# Fitting a nanobody to a MerR family transcriptional regulator

A site that places hydrophobic side chains beside charged and polar ones poses a chemical problem: a binder has to cover the former without leaving the latter stripped of water and short of partners. The target here, a MerR family transcriptional regulator from the Bacteroidota/Chlorobiota group, presented such a surface. Its helices and loops brought phenylalanine, leucine and isoleucine together with lysine, arginine and small hydrogen-bonding residues.

Target sequence: MPYKEREISKKYYSIGEVAEKLDLNTSLIRFWESEFEILNPKKNKKGLRKYTQKDIEIIEKIYHLLKKQGFTIDGAKKAFKRKEETDSETFQSQLENIKNRLLEIRKKI

Starting nanobody (VHH) sequence: EVQLLESGGGEVQPGGSLRLSCAASGFTVGTSVVHWYRQAPGKQREWVSTILSDGSPLYASSVKGRFTISRDNAKNTLYLQMSSLRAEDTAVYYCAKPSDDPDDEKDTVYWGQGTLVTVKP

Modelled complex:
């Protein structure tokens, strides 16, 4: 994914910032929230989404499963459920690996 | 204003085929993420298929291998080619586009009026 300049010190990101950062449509992010229970960002008083870095990593994992590994949405949902049931440490390691790869791409840009 | 108009529904025998169309205005299909949903009588609306902005398709497991989503950017139109139809595919089919406005507080989704597909038993 192409990558905008770093603002990694922010605690929360808007949907527009996430979409721009990941080069995705906001409508796709909204759709994934409706399909994937693990992606459940908090909302502010106006009802606008607040994404954490963890939420961004979940979005990147969804993208990877669907686009790179060829999962169906149902297959990707099952992959998240299996990881919750077996080993949360293994799941966190996979998320950190995706994060590290994203940071590596940002350095080269 | 975003508008979506489905067409191409009808009655078919099991194993038959239909092609649904979704004519869009107010946005560019060729750079958007657009979805097909369906709703059978008495059931909740169910996601069917999505075309991503780069043209890549996604499918629900229940339709993968039988349905093909595509688009014609010159006509600004989304398609769903349905084959090997089954009784459980009977539903009203809708195209849908969630808002791309990051400031949309209401999570607006633009829906068409739907087109009925009936697969006779």
């Amino acid at each position: 994914m192409p990558y905008k300049e770093r603002e990694i010190s922010k605690k929360y990101y808007s949907i527009g910032e996430v979409a721009e950062k990941l080069d995705l449509n906001t409508s796709l992010i909204r759709f994934w929230e409706s399909e994937f229970e693990i992606l459940n960002p908090k909302k502010n008083k106006k009802g606008l989404r607040k994404y954490t870095q963890k939420d961004i990593e979940i979005i990147e994992k969804i993208y990877h499963l669907l686009k790179k590994q060829g999962f169906t949405i149902d297959g990707a949902k099952k992959a998240f459920k299996r990881k919750e049931e077996t080993d949360s440490e293994t799941f966190q390691s996979q998320l950190e690996n995706i994060k590290n790869r994203l940071l590596e791409i940002r350095k080269k840009i | 204003e975003v508008q979506l108009l489905e067409s191409g529904g009808g009655e078919v025998q099991p194993g038959g085929s239909l092609r649904l169309s979704c004519a869009a205005s107010g946005f560019t299909v060729g750079t958007s993420v657009v979805h097909w949903y369906r709703q059978a009588p008495g059931k909740q609306r169910e996601w069917v298929s999505t075309i991503l902005s780069d043209g890549s398709p996604l499918y629900a497991s229940s339709v993968k291998g039988r349905f093909t989503i595509s688009r014609d950017n010159a006509k600004n139109t989304l398609y769903l080619q349905m084959s090997s139809l089954r009784a459980e595919d009977t539903a009203v089919y809708y195209c849908a586009k969630p808002s791309d406005d990051p400031d949309d507080e209401k999570d607006t989704v633009y829906w068409g009026q739907g087109t009925l597909v009936t697969v006779k038993p």

Every structure and every effect on binding described here was computed rather than measured. Residues are numbered sequentially along each chain, not by an antibody convention.

In the starting model, the binder's CDR1, CDR2 and framework residue Trp47 covered target Leu28, Phe31, Leu66 and Ile73, while binder Asp54 paired with target Lys67. The acidic CDR3 loop met target Thr26, Ser27, Arg30, Lys43 and Arg49. Each variant was made from the best design so far and compared with it, and substitutions were carried forward only when computed binding rose.

## 1. Asp100→Asn + Asp103→Ser

With Asp100→Asn + Asp103→Ser in CDR3, computed binding went down. Binder Asp100 had hydrogen-bonded to the side chains and backbone of target Thr26 and Ser27, whereas binder Asp103 only grazed target Leu48. The variant could not be placed reliably on the target. The better-connected position 100 was the likelier cause, although both substitutions removed a negative charge.

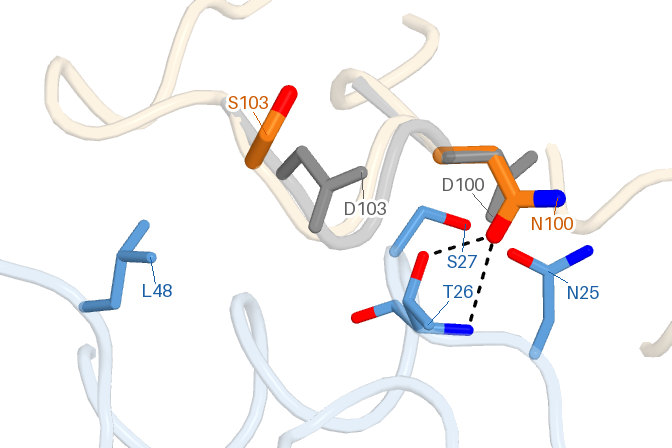
Asp100→Asn + Asp103→Ser near target Asn25, Thr26, Ser27 and Leu48, with old side chains in gray, new ones in orange and target residues in blue. Dashes in these pictures mark polar contacts in a single prediction; the text goes by what most predictions agree on, which may be fewer bonds.

## 2. Ser53→Tyr + Asp104→Leu

Ser53→Tyr + Asp104→Leu, in CDR2 and CDR3 respectively, sent computed binding sharply down. The serine had hydrogen-bonded to target Asn25, and the aspartate had lain at the fringe of target Arg30 and Leu48. No dependable model of the new complex emerged. Crowding by the ring and loss of an acid near arginine were both plausible explanations.

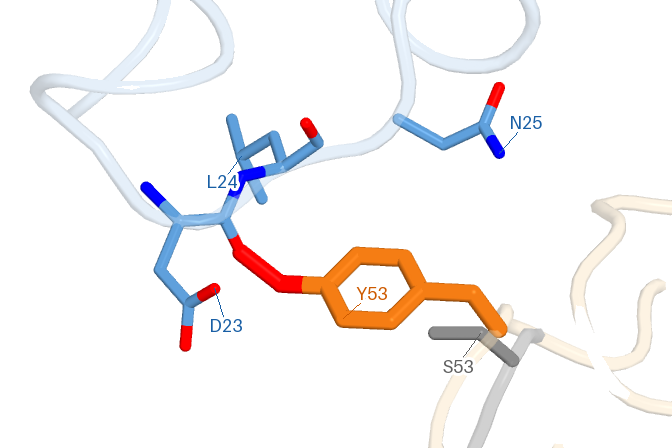
Ser53→Tyr beside target Asp23, Leu24 and Asn25.

## 3. His35→Ile + Asp100→Gln

Computed binding stayed about level with His35→Ile + Asp100→Gln. In CDR1, isoleucine rested against target Phe31 as histidine had. Binder Gln100 touched target Asn25 and kept its backbone hydrogen bond to Thr26, but lacked the aspartate's side-chain bonds. New contacts may have compensated: binder Val33 and Pro98 gained interactions with target Ser27, and binder Thr50 with target Phe31.

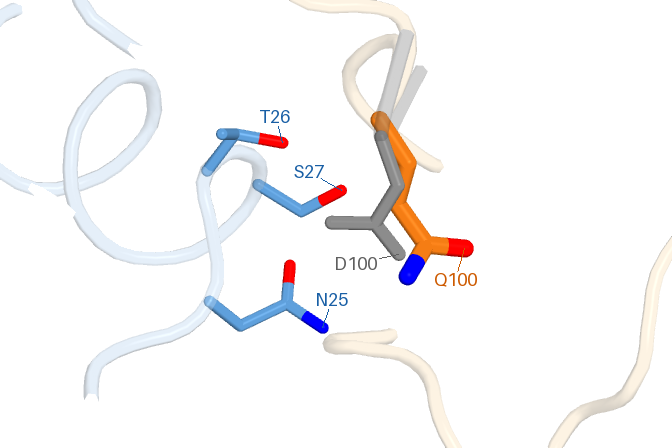
Asp100→Gln with target Asn25, Thr26 and Ser27.

## 4. Ser53→Asp + Pro102→Leu

The pair Ser53→Asp + Pro102→Leu lowered computed binding. The first substitution put a charge where serine had bonded to target Asn25. The second replaced a CDR3 proline that lay against target Gly16 and probably stiffened the loop. The variant's placement was too uncertain to reveal new contacts, and the two effects could not be separated.

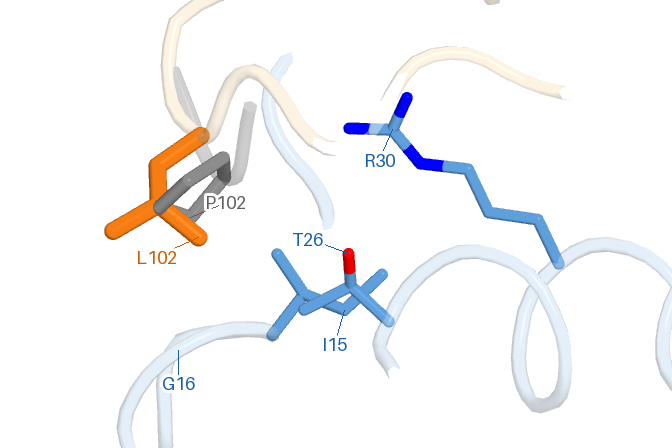
Pro102→Leu near target Ile15, Gly16, Thr26 and Arg30.

## 5. Asp104→Tyr + Asp107→Tyr

When CDR3 received Asp104→Tyr + Asp107→Tyr, computed binding fell. Binder Asp107 had formed salt bridges with target Arg30, Lys43 and Arg49, while binder Asp104 made only glancing contact. Tyrosine can hydrogen-bond but offers no negative charge to such a basic cluster. Lost charge pairing was a reasonable inference, although no trustworthy structure was available to support it.

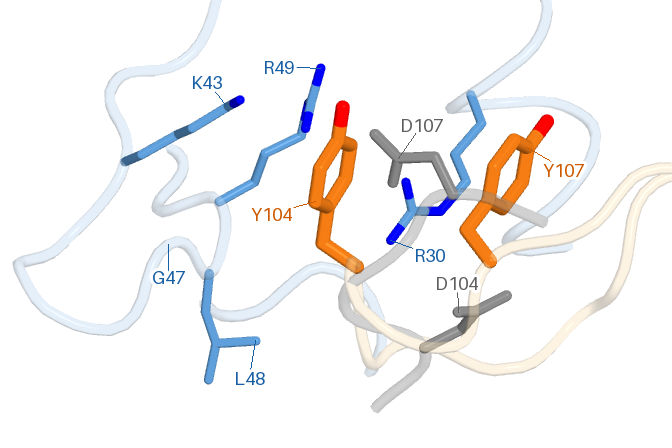
Asp104→Tyr + Asp107→Tyr among target Arg30, Lys43, Gly47, Leu48 and Arg49.

## 6. Asp100→Gln

On its own, Asp100→Gln brought computed binding down. A neutral amide replaced the carboxylate that had engaged target Thr26 and Ser27, and the complex was no longer predicted with confidence. Because variant 3 had tolerated the same substitution, its His35→Ile probably offset the loss, perhaps through a better hydrophobic fit to target Phe31.

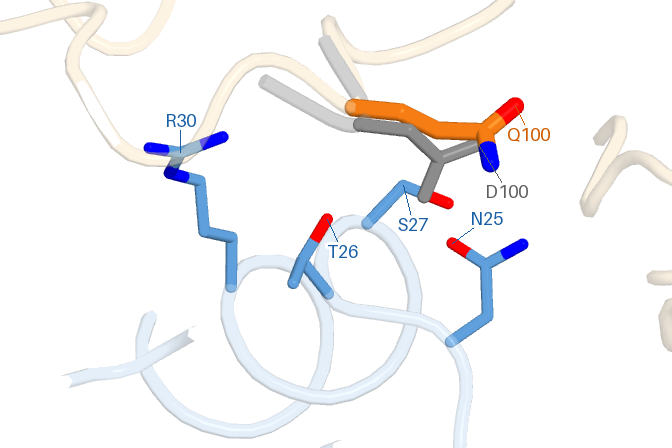
Asp100→Gln near target Asn25, Thr26, Ser27 and Arg30.

## 7. Pro98→Ala

Pro98→Ala in CDR3 left computed binding essentially unchanged. Alanine preserved the proline's contact with target Ser27, although binder Pro102 lost touch with target Gly16. Neither that contact nor the rigid ring at position 98 appeared essential.

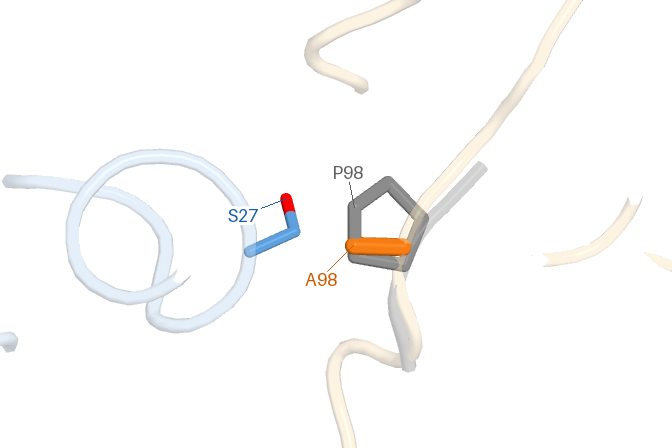
Pro98→Ala next to target Ser27.

## 8. His35→Tyr

Computed binding dropped with His35→Tyr in CDR1. Histidine had sat against target Phe31, but the arrangement around tyrosine could not be established. Since isoleucine had been accommodated here in variant 3, the larger phenolic ring may simply have exceeded the available space.

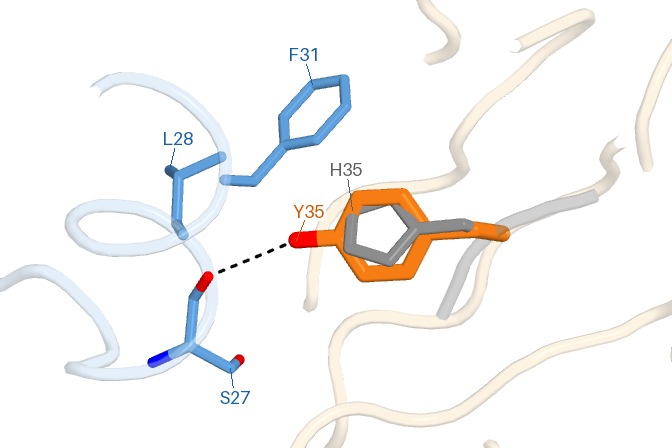
His35→Tyr with target Ser27, Leu28 and Phe31.

## 9. Asp100→Glu

With Asp100→Glu in CDR3, computed binding went up. Glutamate retained the hydrogen bonds to target Thr26 and Ser27, added one to Asn25, and lay closely against Asn25 and Ser27. Contacts from binder Pro102 to target Gly16 and from binder Glu105 to target Leu48 were lost.

Target Thr26 and Ser27 lay at the start of a helix, where exposed backbone NH groups generally favor a negative charge. The extra methylene apparently extended the carboxylate's reach without giving up that interaction. This variant became the best design so far.

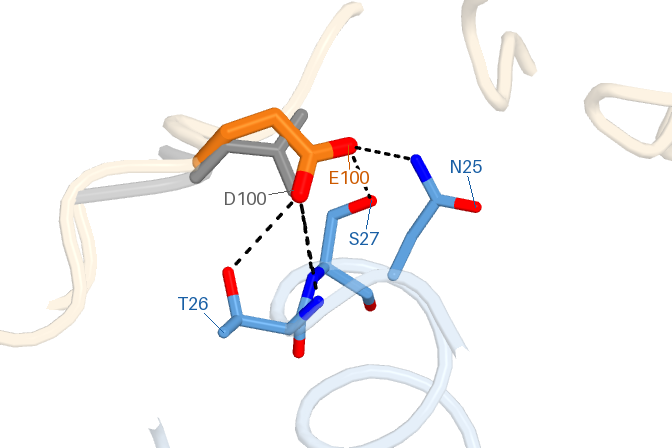
Asp100→Glu beside target Asn25, Thr26 and Ser27.

## 10. Ser56→Phe

Ser56→Phe in CDR2 sent computed binding sharply up. Both side chains contacted target Lys67, so no new partner explained the size of the gain. Lysine has a long hydrocarbon stem beneath its charged tip, and a phenyl ring could have covered more of that stem or made a cation–π interaction. Binder Phe56 was carried forward with Glu100.

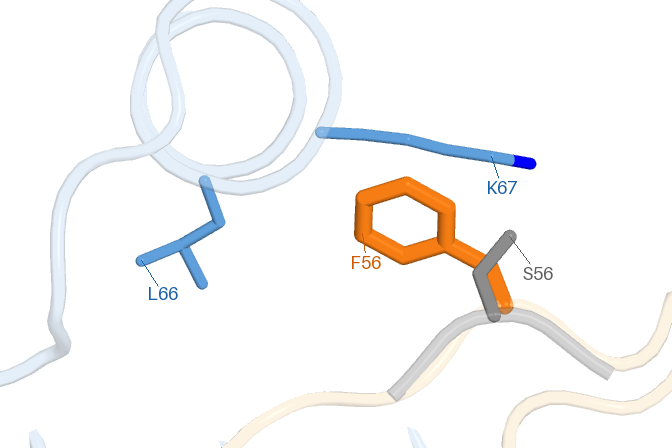
Ser56→Phe beside target Leu66 and Lys67.

## 11. Ser53→Gln + Ser99→Thr

Computed binding declined with Ser53→Gln + Ser99→Thr. Binder Gln53 still touched target Asn25 but lacked the serine's hydrogen bond. Likewise, Thr99 in CDR3 lay against target Arg30 without the earlier backbone bond. Gains elsewhere, including a salt bridge from binder Asp107 to target Lys43, apparently did not repay the exchange of hydrogen bonds for simple contact.

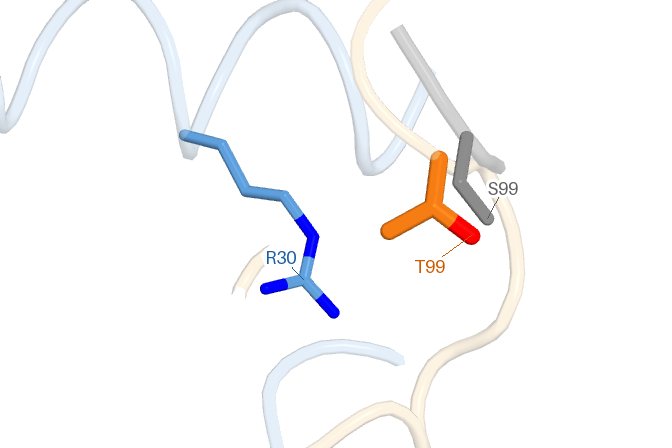
Ser99→Thr next to target Arg30.

## 12. Glu100→Asp + Glu105→Asp

Shortening two CDR3 acids, Glu100→Asp + Glu105→Asp, made little difference to computed binding. Binder Asp100 kept its bonds to target Thr26 and Ser27 but no longer reached Asn25. Binder Asp105 stayed against target Gly47 and released Leu48. Meanwhile, binder Thr31 gained a backbone hydrogen bond to target Asn25, and binder Val33 met target Leu28. These adjustments, or Asp105 itself, may have balanced the loss of Glu100. Neither substitution was kept.

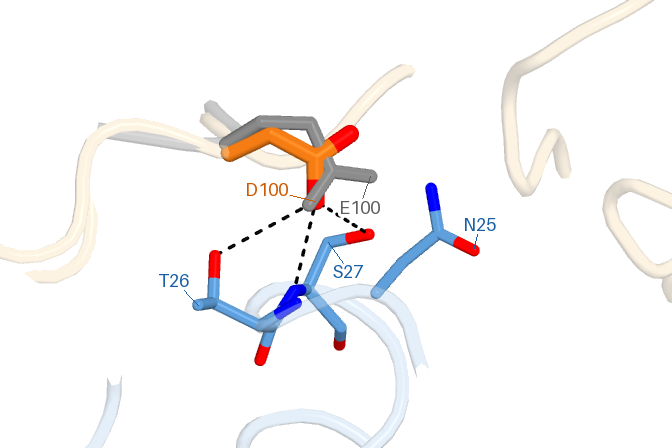
Glu100→Asp with target Asn25, Thr26 and Ser27.

## 13. Glu100→Gln

After Glu100→Gln, computed binding fell steeply. Glutamine retained contact with target Asn25 and a backbone bond to Thr26, but the side-chain hydrogen bonds to target Asn25, Thr26 and Ser27 disappeared. Glutamine and glutamate are nearly identical in size, so this comparison pointed to the charged carboxylate as the feature that suited the helix end.

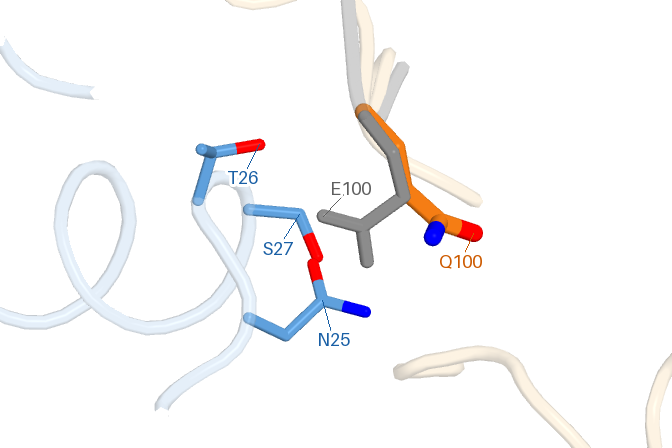
Glu100→Gln beside target Asn25, Thr26 and Ser27.

## 14. Val33→Gln + Glu100→Thr

Val33→Gln + Glu100→Thr produced a large fall in computed binding. The CDR1 valine had rested on target Asn25, which the glutamate also engaged. The new complex was too uncertain to interpret. A short, neutral threonine was unlikely to reproduce the carboxylate's bonds, but the longer, polar side chain at position 33 could also have contributed.

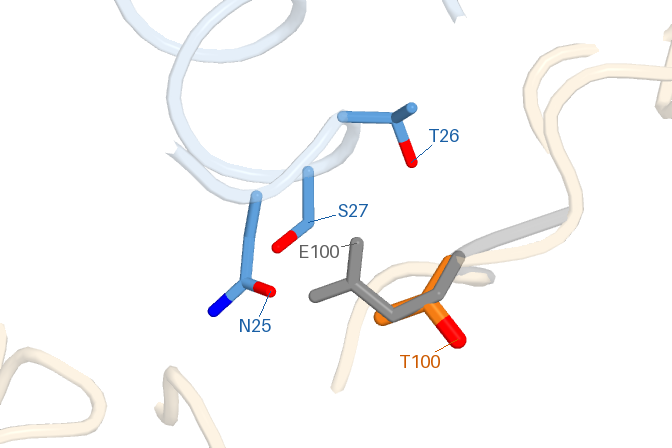
Glu100→Thr near target Asn25, Thr26 and Ser27.

## 15. Thr50→Asp

Computed binding went far down with Thr50→Asp in CDR2. Threonine had only brushed target Phe31, so little direct contact was at stake, and the variant gave no reliable bound arrangement. A likely cost was placing a charge beside an aromatic surface, where it would lose water without gaining a partner.

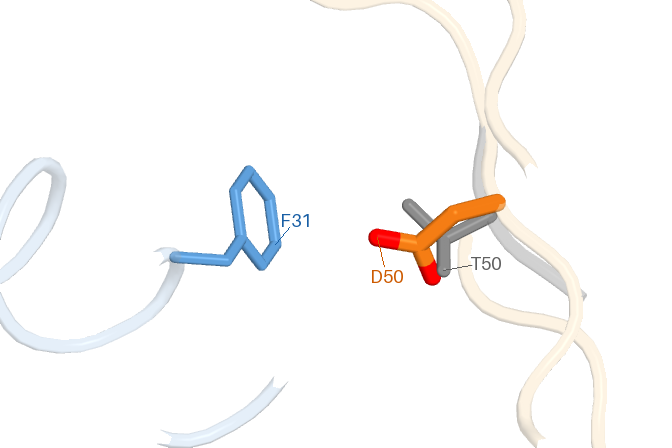
Thr50→Asp near target Phe31, with the variant superimposed on the earlier design's pose.

## 16. Phe56→Met

The substitution Phe56→Met reduced computed binding. Methionine still lay against target Lys67, so the contacts alone did not account for the difference. Together with variant 10, the result suggested that a flat, rigid aromatic ring suited this lysine better than either a small hydroxyl group or a flexible hydrophobic chain.

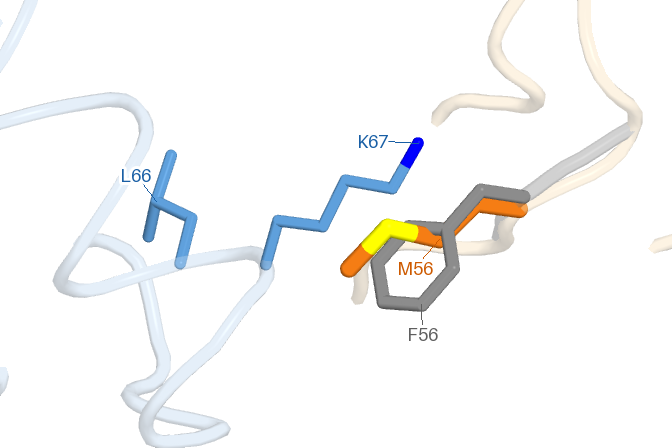
Phe56→Met beside target Leu66 and Lys67.

## 17. Asp104→Phe

With Asp104→Phe in CDR3, computed binding dropped sharply. In the best design so far, the backbone of binder Asp104 hydrogen-bonded to target Arg30. Phenylalanine could in principle do the same, but its complex was not modelled with confidence. The aspartate may have supported the loop's shape or complemented the nearby positive charge, consistent with the losses in variants 2 and 5.

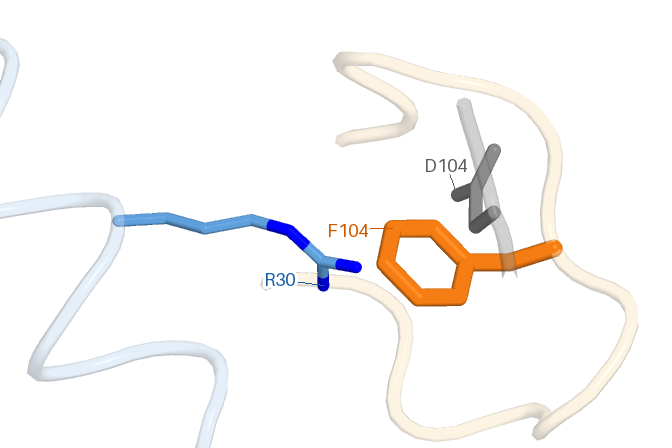
Asp104→Phe near target Arg30, with the variant superimposed on the earlier design's pose.

## 18. Pro98→Phe + Glu105→Asp

Computed binding rose with Pro98→Phe + Glu105→Asp in CDR3. Where proline had touched only target Ser27, phenylalanine extended along the helix across Ser27, Arg30, Phe31 and Ser34. Binder Asp105 kept target Gly47 but lost Leu48. The contacts that binder Thr31 and Val33 had gained in variant 12 returned, and binder Asp107 paired with target Lys43, while binder Glu100 lay less closely against target Asn25.

The ring's broader coverage was an attractive explanation, but neither substitution was tested alone. Both were carried forward.

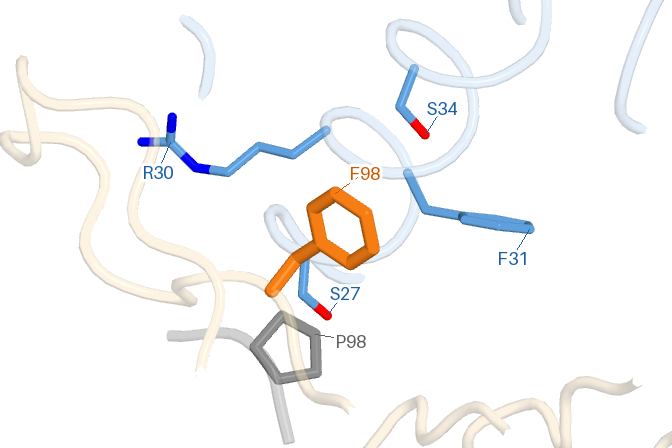
Pro98→Phe with target Ser27, Arg30, Phe31 and Ser34.

## 19. Phe98→Tyr + Ser99→Trp

Phe98→Tyr + Ser99→Trp took computed binding down. Tyrosine kept the ring's contacts and added a hydrogen bond to target Ser34. Tryptophan retained the backbone bond to target Arg30 and also lay against that residue, and binder Asp105 gained a salt bridge to target Arg49. However, binder Glu100 lost its side-chain bonds to target Thr26 and its close fit to Ser27. The added bulk may have disturbed interactions worth more than those it created.

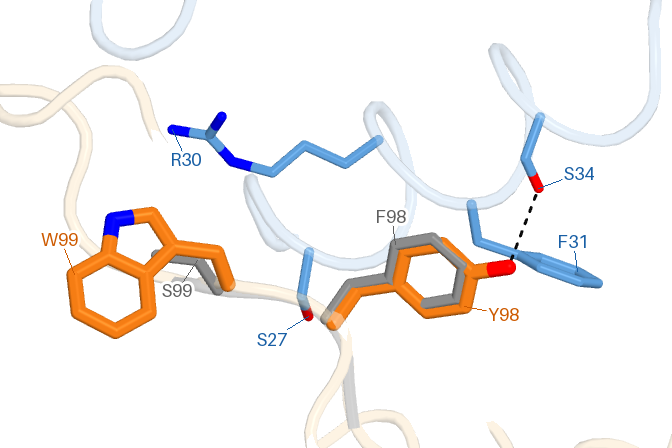
Phe98→Tyr + Ser99→Trp with target Ser27, Arg30, Phe31 and Ser34.

## The resulting design

Variant 18 was the best overall, carrying Ser56→Phe + Pro98→Phe + Asp100→Glu + Glu105→Asp. Its computed binding was far above that of the starting nanobody, and its interface was predicted with confidence.

Final sequence: EVQLLESGGGEVQPGGSLRLSCAASGFTVGTSVVHWYRQAPGKQREWVSTILSDGFPLYASSVKGRFTISRDNAKNTLYLQMSSLRAEDTAVYYCAKFSEDPDDDKDTVYWGQGTLVTVKP

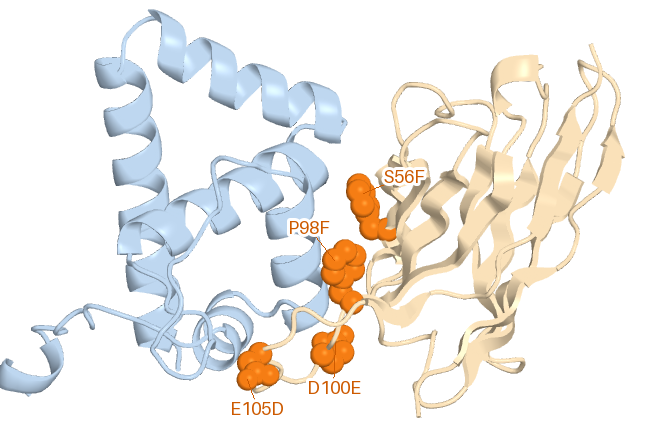
The whole final complex, with the target in pale blue, the binder in pale orange and the side chains that differ from the start as orange spheres.

## What this target wants from a binder

The predictions favored a carboxylate at binder position 100, preferably glutamate, to engage target Asn25, Thr26 and Ser27 at the start of a helix. They also favored phenylalanine at binder position 56 against target Lys67. Phenylalanine at position 98, lying along the target helix, was favored in combination with binder Asp105.

Around these positions, the best model retained binder Val33, His35, Trp47, Leu52 and Leu58 over the hydrophobic surface. Small serines at 53 and 99 hydrogen-bonded to target Asn25 and Arg30, and binder Asp54, Asp104 and Asp107 met the target's basic residues. Several of these were never varied alone, so their individual importance remained uncertain.

The predictions argued against neutralizing position 100, placing an acid at 50 or tyrosine at 35 beside target Phe31, and replacing binder Asp104 with a bulky uncharged residue. Every paired substitution that enlarged binder Ser53 or Ser99 also lowered computed binding. Overall, they favored added aromatic surface at selected positions, provided that the interactions of the acidic CDR3 were preserved.